The starting design is a nanobody modelled against a mostly helical surface of a DUF4037 domain-containing protein from Paenibacillus.

Target sequence: MDAIKGKYLDLQLTLDWMRHPLKRGDIIATSLHCATIVRELCQLSYLLDGKSYPHDKWLSAYLSTTRFGRLQEQRIRDYMRTIPNGEPITPHLELSEYPCYQQAWELIDQSIQFIREAYGNYPWLDEWYLYG

Starting nanobody: QVQLQESGGGLVQPGGSLRLSCAASGSDISLLIVGWYRQAPGKQREQVATIESGGRITYADSVKGRFTISRDNAKNTVYLQMNSLKPEDTAVYYCNALDFLGYGDIDNSWGQGTQVTVSS

Computed backbone of the complex, before any changes:
């Protein structure tokens, strides 16, 4: 449980930190945060099965062997299409108007539902900012 | 650092309504996690409602369906609409703003509080 909680909180914090570069239109910083979100989602998928996650070079290779990965791998891959790829970001939009923010948030919500079903309801799922 | 000013508290009969305001200065409220907390005499401070930077909202179970948090970015203000008030809602209500700055730095700001009293 401690490893799951820790990775989940990392994921929430990474998404929260991304608000600044998104609002100012910073392509490089936004892309780095998006890539970190993908890595953390993959790592969390192994932890949700009670496994340690492999090194970064193998994270995607065995993702479909995990319960969460089987459910969400395609959505994680679809999320990658929203990551800025050198094109300008319109600054100062509401965060939910950026697909790379909104879709990451939706994937985190799926992890919340998975944790509730598999392990139970914990206050740090909704109130992550109190535990961060 | 952000400064927060609560207003809108008062005395109200059971079943009544109040609207609390939390006006922020010194930072853009749309970049902050803003919450309402309350503390009754002799009790620990508890979360009532929180709105995250991205708009996600969390309510305490005891207030779901009765209280509504909202944000007006143009006025740099967060609101708590409190309906169907009960004597158990009597407390000092505090506004809180969190800004996760990175590298372990967290800006955590509290207002002075506004008293809400629900009594017949």
């Amino acid at each position: 449980m401690d490893a799951i909680k820790g990775k989940y909180l990392d994921l929430q914090l990474t998404l929260d930190w991304m608000r600044h570069p998104l609002k100012r239109g910073d392509i490089i910083a936004t892309s780095l945060h998006c890539a970190t979100i993908v890595r953390e989602l993959c790592q969390l998928s192994y932890l949700l099965d009670g496994k340690s996650y492999p090194h970064d070079k193998w994270l995607s290779a065995y993702l479909s062997t995990t319960r969460f990965g089987r459910l969400q791998e395609q959505r994680i891959r679809d999320y990658m299409r929203t990551i800025p790829n050198g094109e300008p970001i319109t600054p100062h939009l509401e965060l939910s108007e950026y697909p790379c923010y909104q879709q990451a948030w939706e994937l985190i919500d799926q992890s919340i539902q998975f944790i509730r079903e598999a392990y139970g309801n914990y206050p740090w799922l909704d109130e992550w900012y109190l535990y961060g | 650092q952000v400064q927060l000013q609560e207003s809108g508290g008062g005395l109200v009969q059971p079943g009544g309504s109040l609207r609390l305001s939390c006006a922020a200065s010194g930072s853009d409220i749309s970049l902050l996690i803003v919450g309402w907390y309350r503390q009754a005499p002799g009790k620990q401070r508890e979360q009532v409602a929180t709105i995250e930077s991205g708009g996600r909202i969390t309510y305490a179970d005891s207030v779901k369906g009765r209280f509504t948090i909202s944000r007006d970015n143009a006025k740099n203000t967060v609101y708590l609409q409190m309906n169907s008030l009960k004597p158990e809602d009597t407390a000092v209500y505090y506004c809180n703003a969190l800004d996760f700055l990175g590298y372990g730095d967290i800006d955590n700001s509290w207002g002075q509080g506004t008293q809400v009293t629900v009594s017949s």

Residues are numbered sequentially along each chain, not by an antibody scheme. Every structure and every shift in binding described here comes from computation, with no experiment to confirm it.

The nanobody's I33, E52 and F100 gather around the target's aromatic pair, W128 and Y129. Its T50 and L98 also meet Y129, and F100 reaches target L13. Nearby, binder D99 forms a salt bridge with R19, L31 lies against R19 and K23, and S30 hydrogen-bonds to K23. Binder R56 rests on W105, while the framework adds hydrogen bonds from Q47 to E127 and Y129, and from N73 to E94.

Each step makes swaps in the nanobody and is compared with the parent sequence, the best design so far. Only a step that ranks better is carried forward.

The first step, T58Y/G102E, gives a predicted gain. In CDR2, T58 only grazes the target, whereas tyrosine lays its ring against E127. In CDR3, E102 stays at the margin near target W17 and H33, but the backbones of binder F100 and L101 now hydrogen-bond to W17. Binder T50 loses its hydrogen bond to Y129. The credit cannot be divided between the swaps, and both enter the parent sequence.

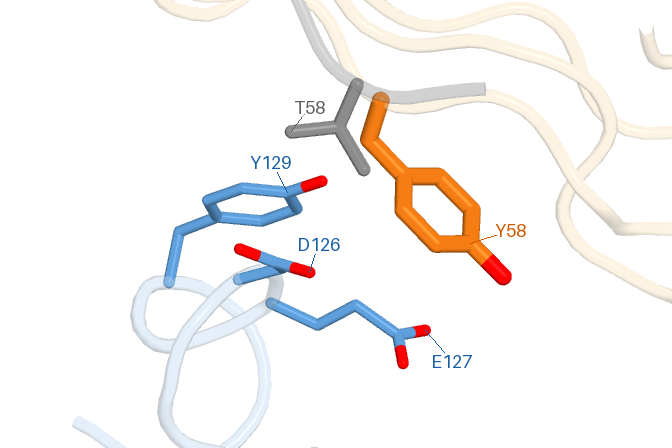
T58Y beside target D126, E127 and Y129, with the old side chain gray, the new one orange and target residues blue. Each close-up shows one of several predicted models, with close polar atoms joined by dashes; the text follows the consensus of the predictions, so the two can differ.

Y58K ranks worse. Lysine gives up the packing on target E127 for a salt bridge with D126, and binder Q47 loses its hydrogen bond to E127. An exposed ion pair competes with water, so it may be a poor replacement for a broad ring surface.

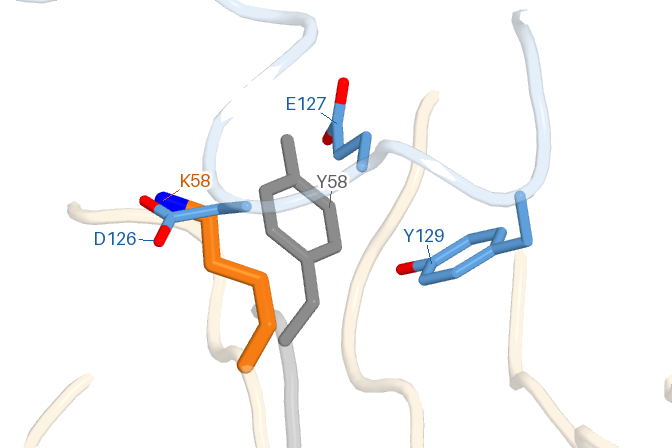
Y58K with target D126, E127 and Y129.

S53A leaves the ranking about level. Serine lies loosely near target D16, R19 and L95, and alanine just brushes the latter two. The hydroxyl seems dispensable in this parent sequence, although serine stays.

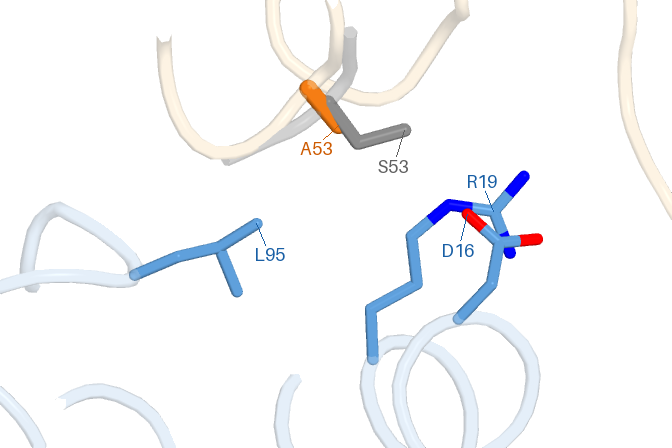
S53A near target D16, R19 and L95.

With Y103L, there is again no appreciable predicted change. Neither side chain holds a steady contact with the target, which probably explains why this CDR3 position tolerates the swap.

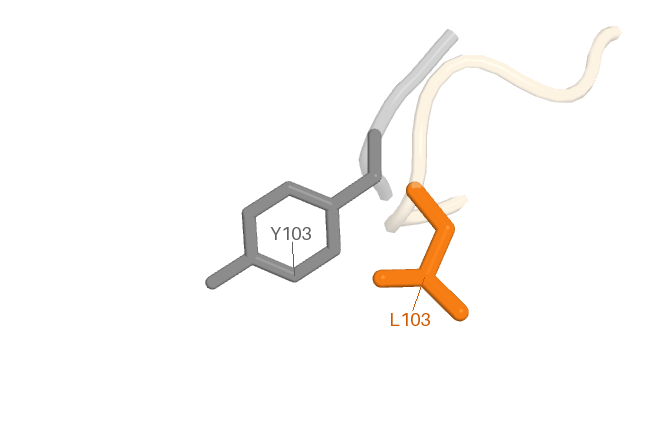
Y103L, with no target residue close enough to draw.

F100L is predicted to destabilize the complex. Phenylalanine spans target L13, W128 and Y129 while its backbone bonds to W17. Leucine retains only the packing on W128. Both residues are hydrophobic, so the site appears to need the reach and flat shape of a ring.

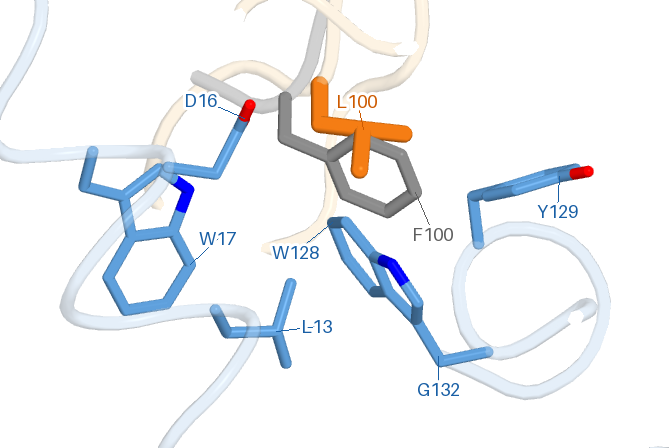
F100L among target L13, D16, W17, W128 and Y129.

S53Q brings a predicted loss. Glutamine reaches further than serine, hydrogen-bonding to target D16 and leaning on R19, while binder L31 loses its packing against H20. The added contacts may come at the price of crowding a space suited to a small residue.

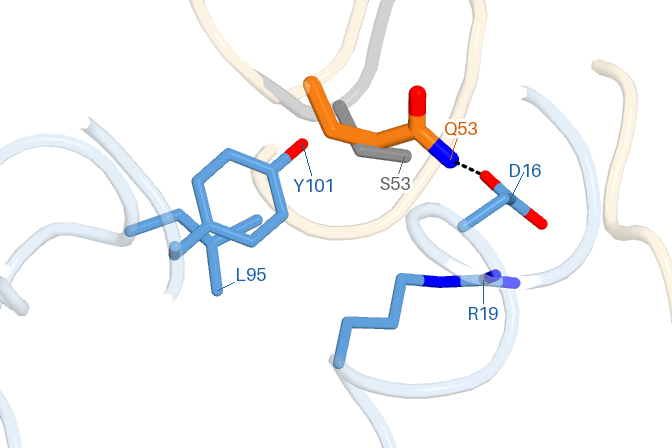
S53Q with target D16, R19, L95 and Y101.

The pair Y58T/L101I ranks below the parent sequence. Returning to threonine removes the ring from target E127, and the backbone hydrogen bonds from binder positions 100 and 101 to W17 disappear. Isoleucine branches close to the backbone and may alter the loop's shape, but either swap could be responsible.

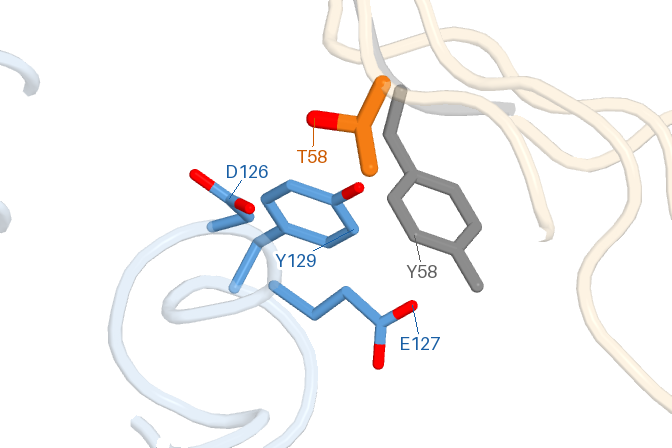
Y58T beside target D126, E127 and Y129.

L31Y/F100H comes out roughly even. Y31 keeps leucine's contacts with target R19 and K23, leaves H20, and reaches L95 and the backbone of L93. H100 preserves the packing on L13, W128 and Y129 and adds hydrogen bonds, including to D16, while binder S30 lets go of K23. The result fits a preference for a ring at position 100, though the swaps could be offsetting each other.

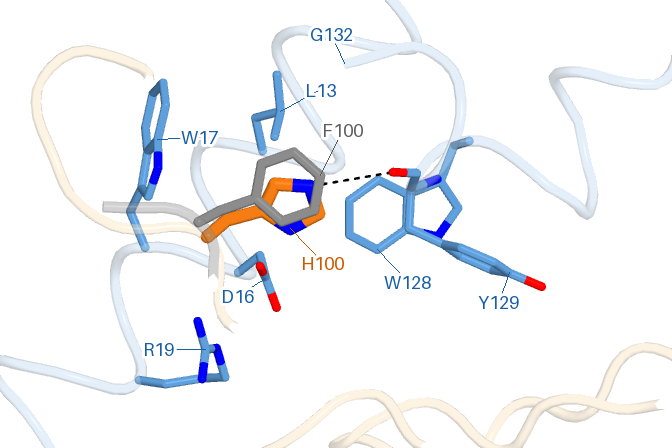
F100H among target L13, D16, R19, W128 and Y129.

E52Q is predicted to stabilize the complex and joins the parent sequence. Like glutamate, glutamine hydrogen-bonds to target W128 and packs against W128 and Y129, so the contacts do not explain the gain. Plausibly, a neutral amide is cheaper to bury against aromatic rings than a carboxylate, especially with acidic D126 nearby.

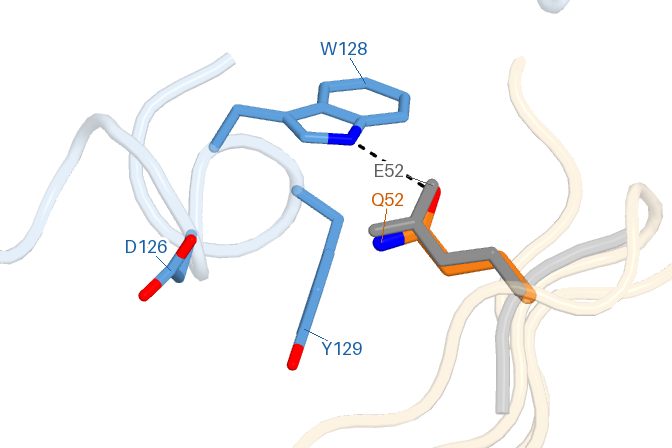
E52Q against target D126, W128 and Y129.

For S30N/L98F, the predicted loss is large. Asparagine gives up serine's hydrogen bond to target K23 and sits loosely near E94 and L95. F98 keeps leucine's contact with Y129 and extends to L130. The lost bond, the extra bulk or both may be at fault.

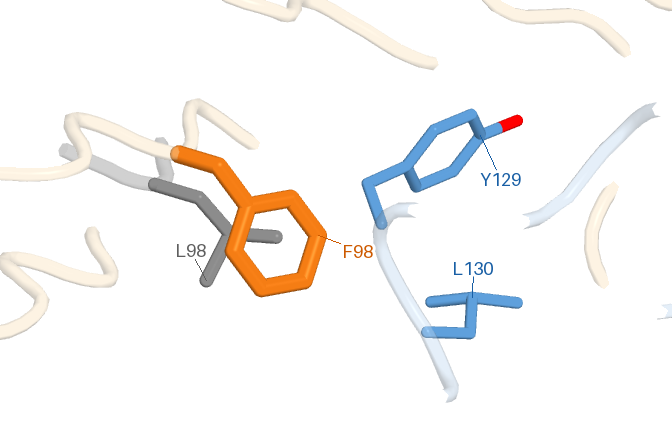
L98F with target Y129 and L130.

L98V ranks worse than the parent sequence. Leucine rests on target Y129, whereas the shorter valine makes no lasting contact. Leucine's length seems well matched to this gap.

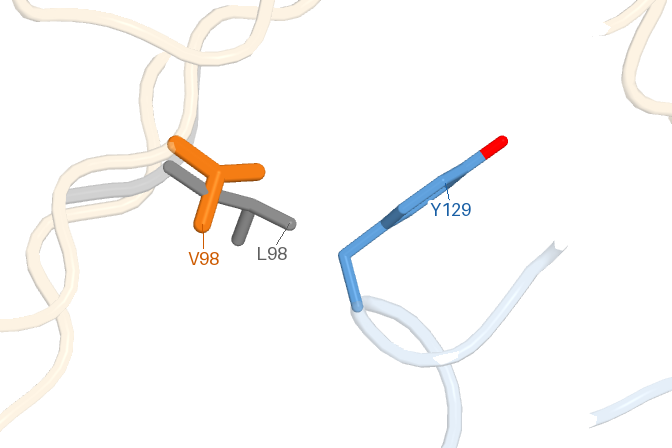
L98V next to target Y129.

T50G/L98V is predicted to destabilize the complex greatly. Valine again falls short of target Y129, and glycine removes nearly all of threonine's contact with the same ring. Since the pair fares worse than L98V alone, T50 probably contributes in its own right, through packing or by steadying the backbone.

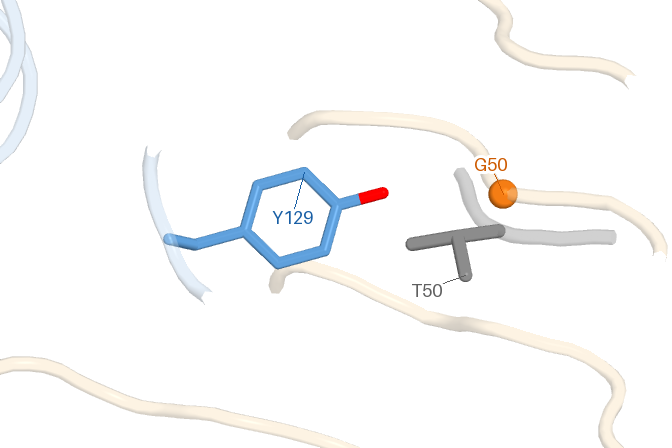
T50G next to target Y129.

S53K ranks far worse. In the current parent sequence, serine hydrogen-bonds to target D16. Lysine makes a salt bridge there and presses against D16, R19 and L95. Its length, together with a positive charge beside R19, probably outweighs the favorable ion pair.

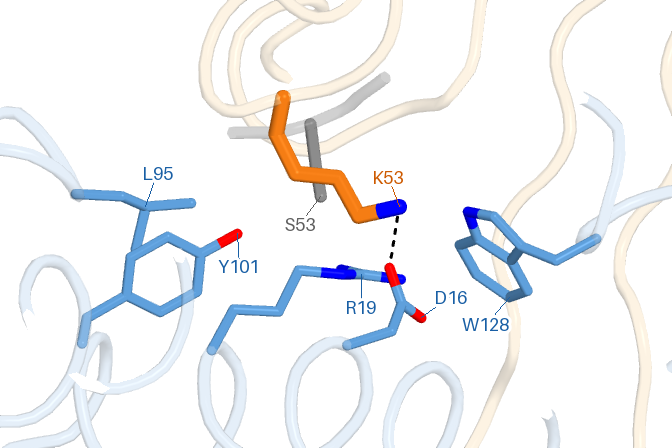
S53K among target D16, R19, L95, Y101 and W128.

G54D makes no real difference to the prediction. Where glycine hardly meets the target, aspartate packs against L95 and Y101 and hydrogen-bonds to Y101. Binder R56 gains a bond to Q12, but N73 loses its bond to E94, so the effects may cancel.

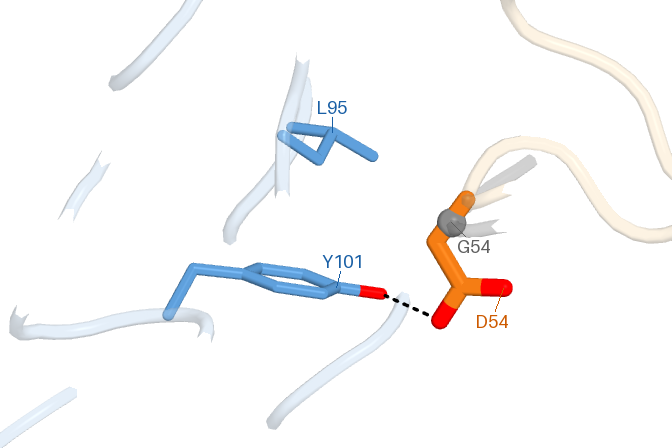
G54D beside target L95 and Y101.

S53Q, now in the parent sequence carrying Q52, is once more a predicted loss. Glutamine hydrogen-bonds to target D16, as serine already does, and adds bulk against R19 and L95. Size again looks like the difficulty.

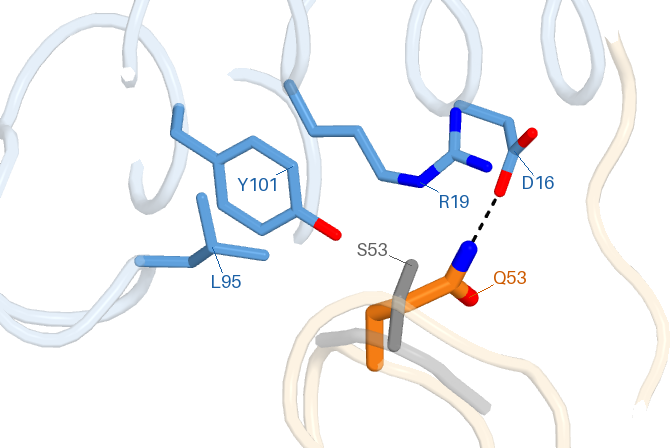
S53Q near target D16, R19, L95 and Y101.

S30D/L31F ranks about the same as the parent sequence. D30 loses serine's bond to target K23 and sits near the like charge of E94, while binder D28 picks up a salt bridge with K23. F31 reproduces leucine's contacts with R19, H20 and K23. The S30 hydrogen bond therefore seems replaceable, at least in this combination.

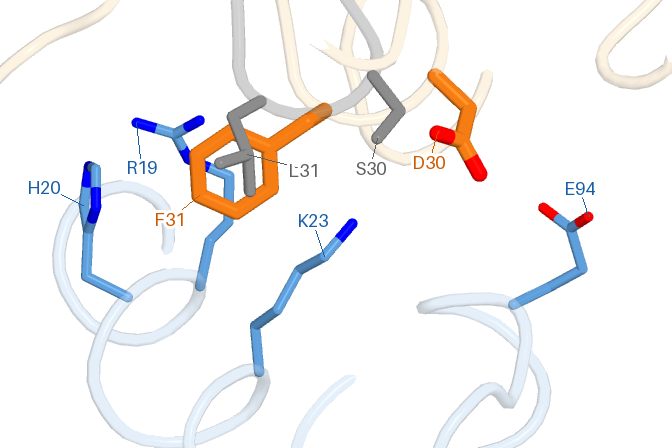
S30D and L31F with target R19, H20, K23 and E94.

L31Q yields a predicted gain and is carried forward. Glutamine gives up leucine's packing on target H20 and K23, but keeps the packing and backbone bond to R19 and adds a side-chain hydrogen bond to it. In CDR3, the backbone of F100 gains bonds to R19 and H20, and E102 settles against H20. An amide seems to suit this polar, basic patch, and may also leave CDR3 room to approach.

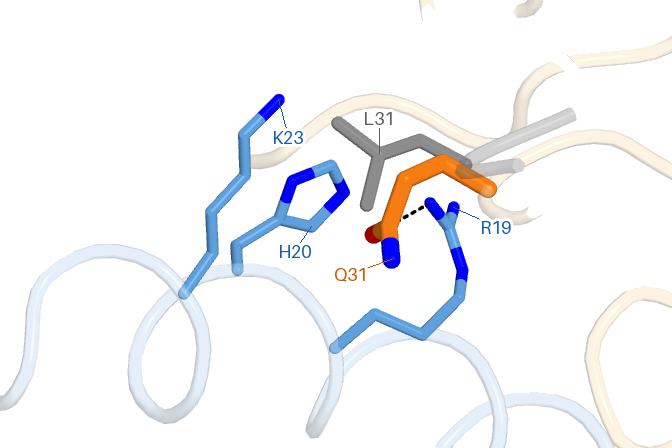
L31Q with target R19, H20 and K23.

S53I/G104S produces a large predicted loss. Isoleucine trades serine's hydrogen bond to target D16 for packing on R19, and binder N73 loses its bond to E94. S104, like the glycine it replaces, only skims W17. Crowding at position 53 would agree with the earlier swaps, but losing a flexible glycine from CDR3 could also matter.

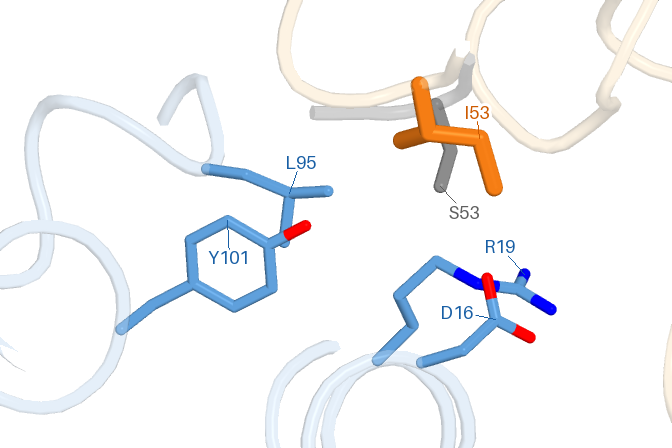
S53I among target D16, R19, L95 and Y101.

The best design overall carries L31Q/E52Q/T58Y/G102E. It ranks far better than the start, and its interface is predicted with confidence. In this model, binder E102 forms a salt bridge with target R24, and binder R56 forms one with D109.

Final nanobody: QVQLQESGGGLVQPGGSLRLSCAASGSDISQLIVGWYRQAPGKQREQVATIQSGGRIYYADSVKGRFTISRDNAKNTVYLQMNSLKPEDTAVYYCNALDFLEYGDIDNSWGQGTQVTVSS

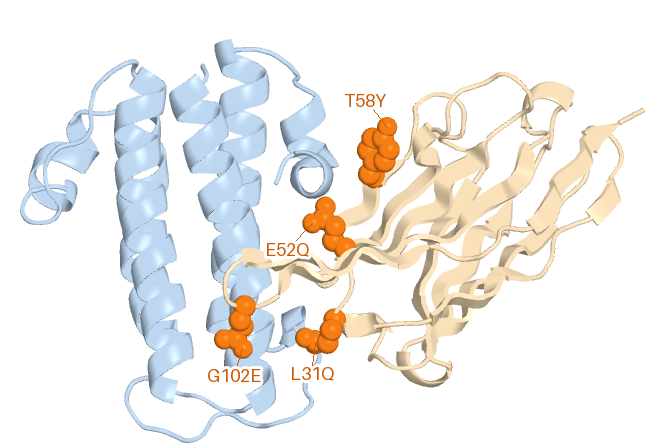
The final complex, with the target pale blue, the binder pale orange and the side chains that differ from the start as orange spheres.

The predictions favor a binder that fits closely around the target's W128 and Y129. That means a ring at binder position 100 that also reaches L13, leucine at 98, threonine at 50 and neutral glutamine at 52, with I33 and Q47 completing the contact. Tyrosine at 58 is preferred to lysine beside target E127. Along the target's R19, H20 and R24, the favored design is polar, with glutamine at 31, acidic residues at 99 and 102, and hydrogen bonds from the CDR3 backbone, although E102 is never tested alone.

Position 53 should stay small, as serine or alanine, while 54 and 103 tolerate the swaps tried. The predictions argue against shortening the side chains that meet Y129, placing a negative charge at 52, or adding bulk at 53, even when that bulk offers a hydrogen bond or salt bridge to target D16.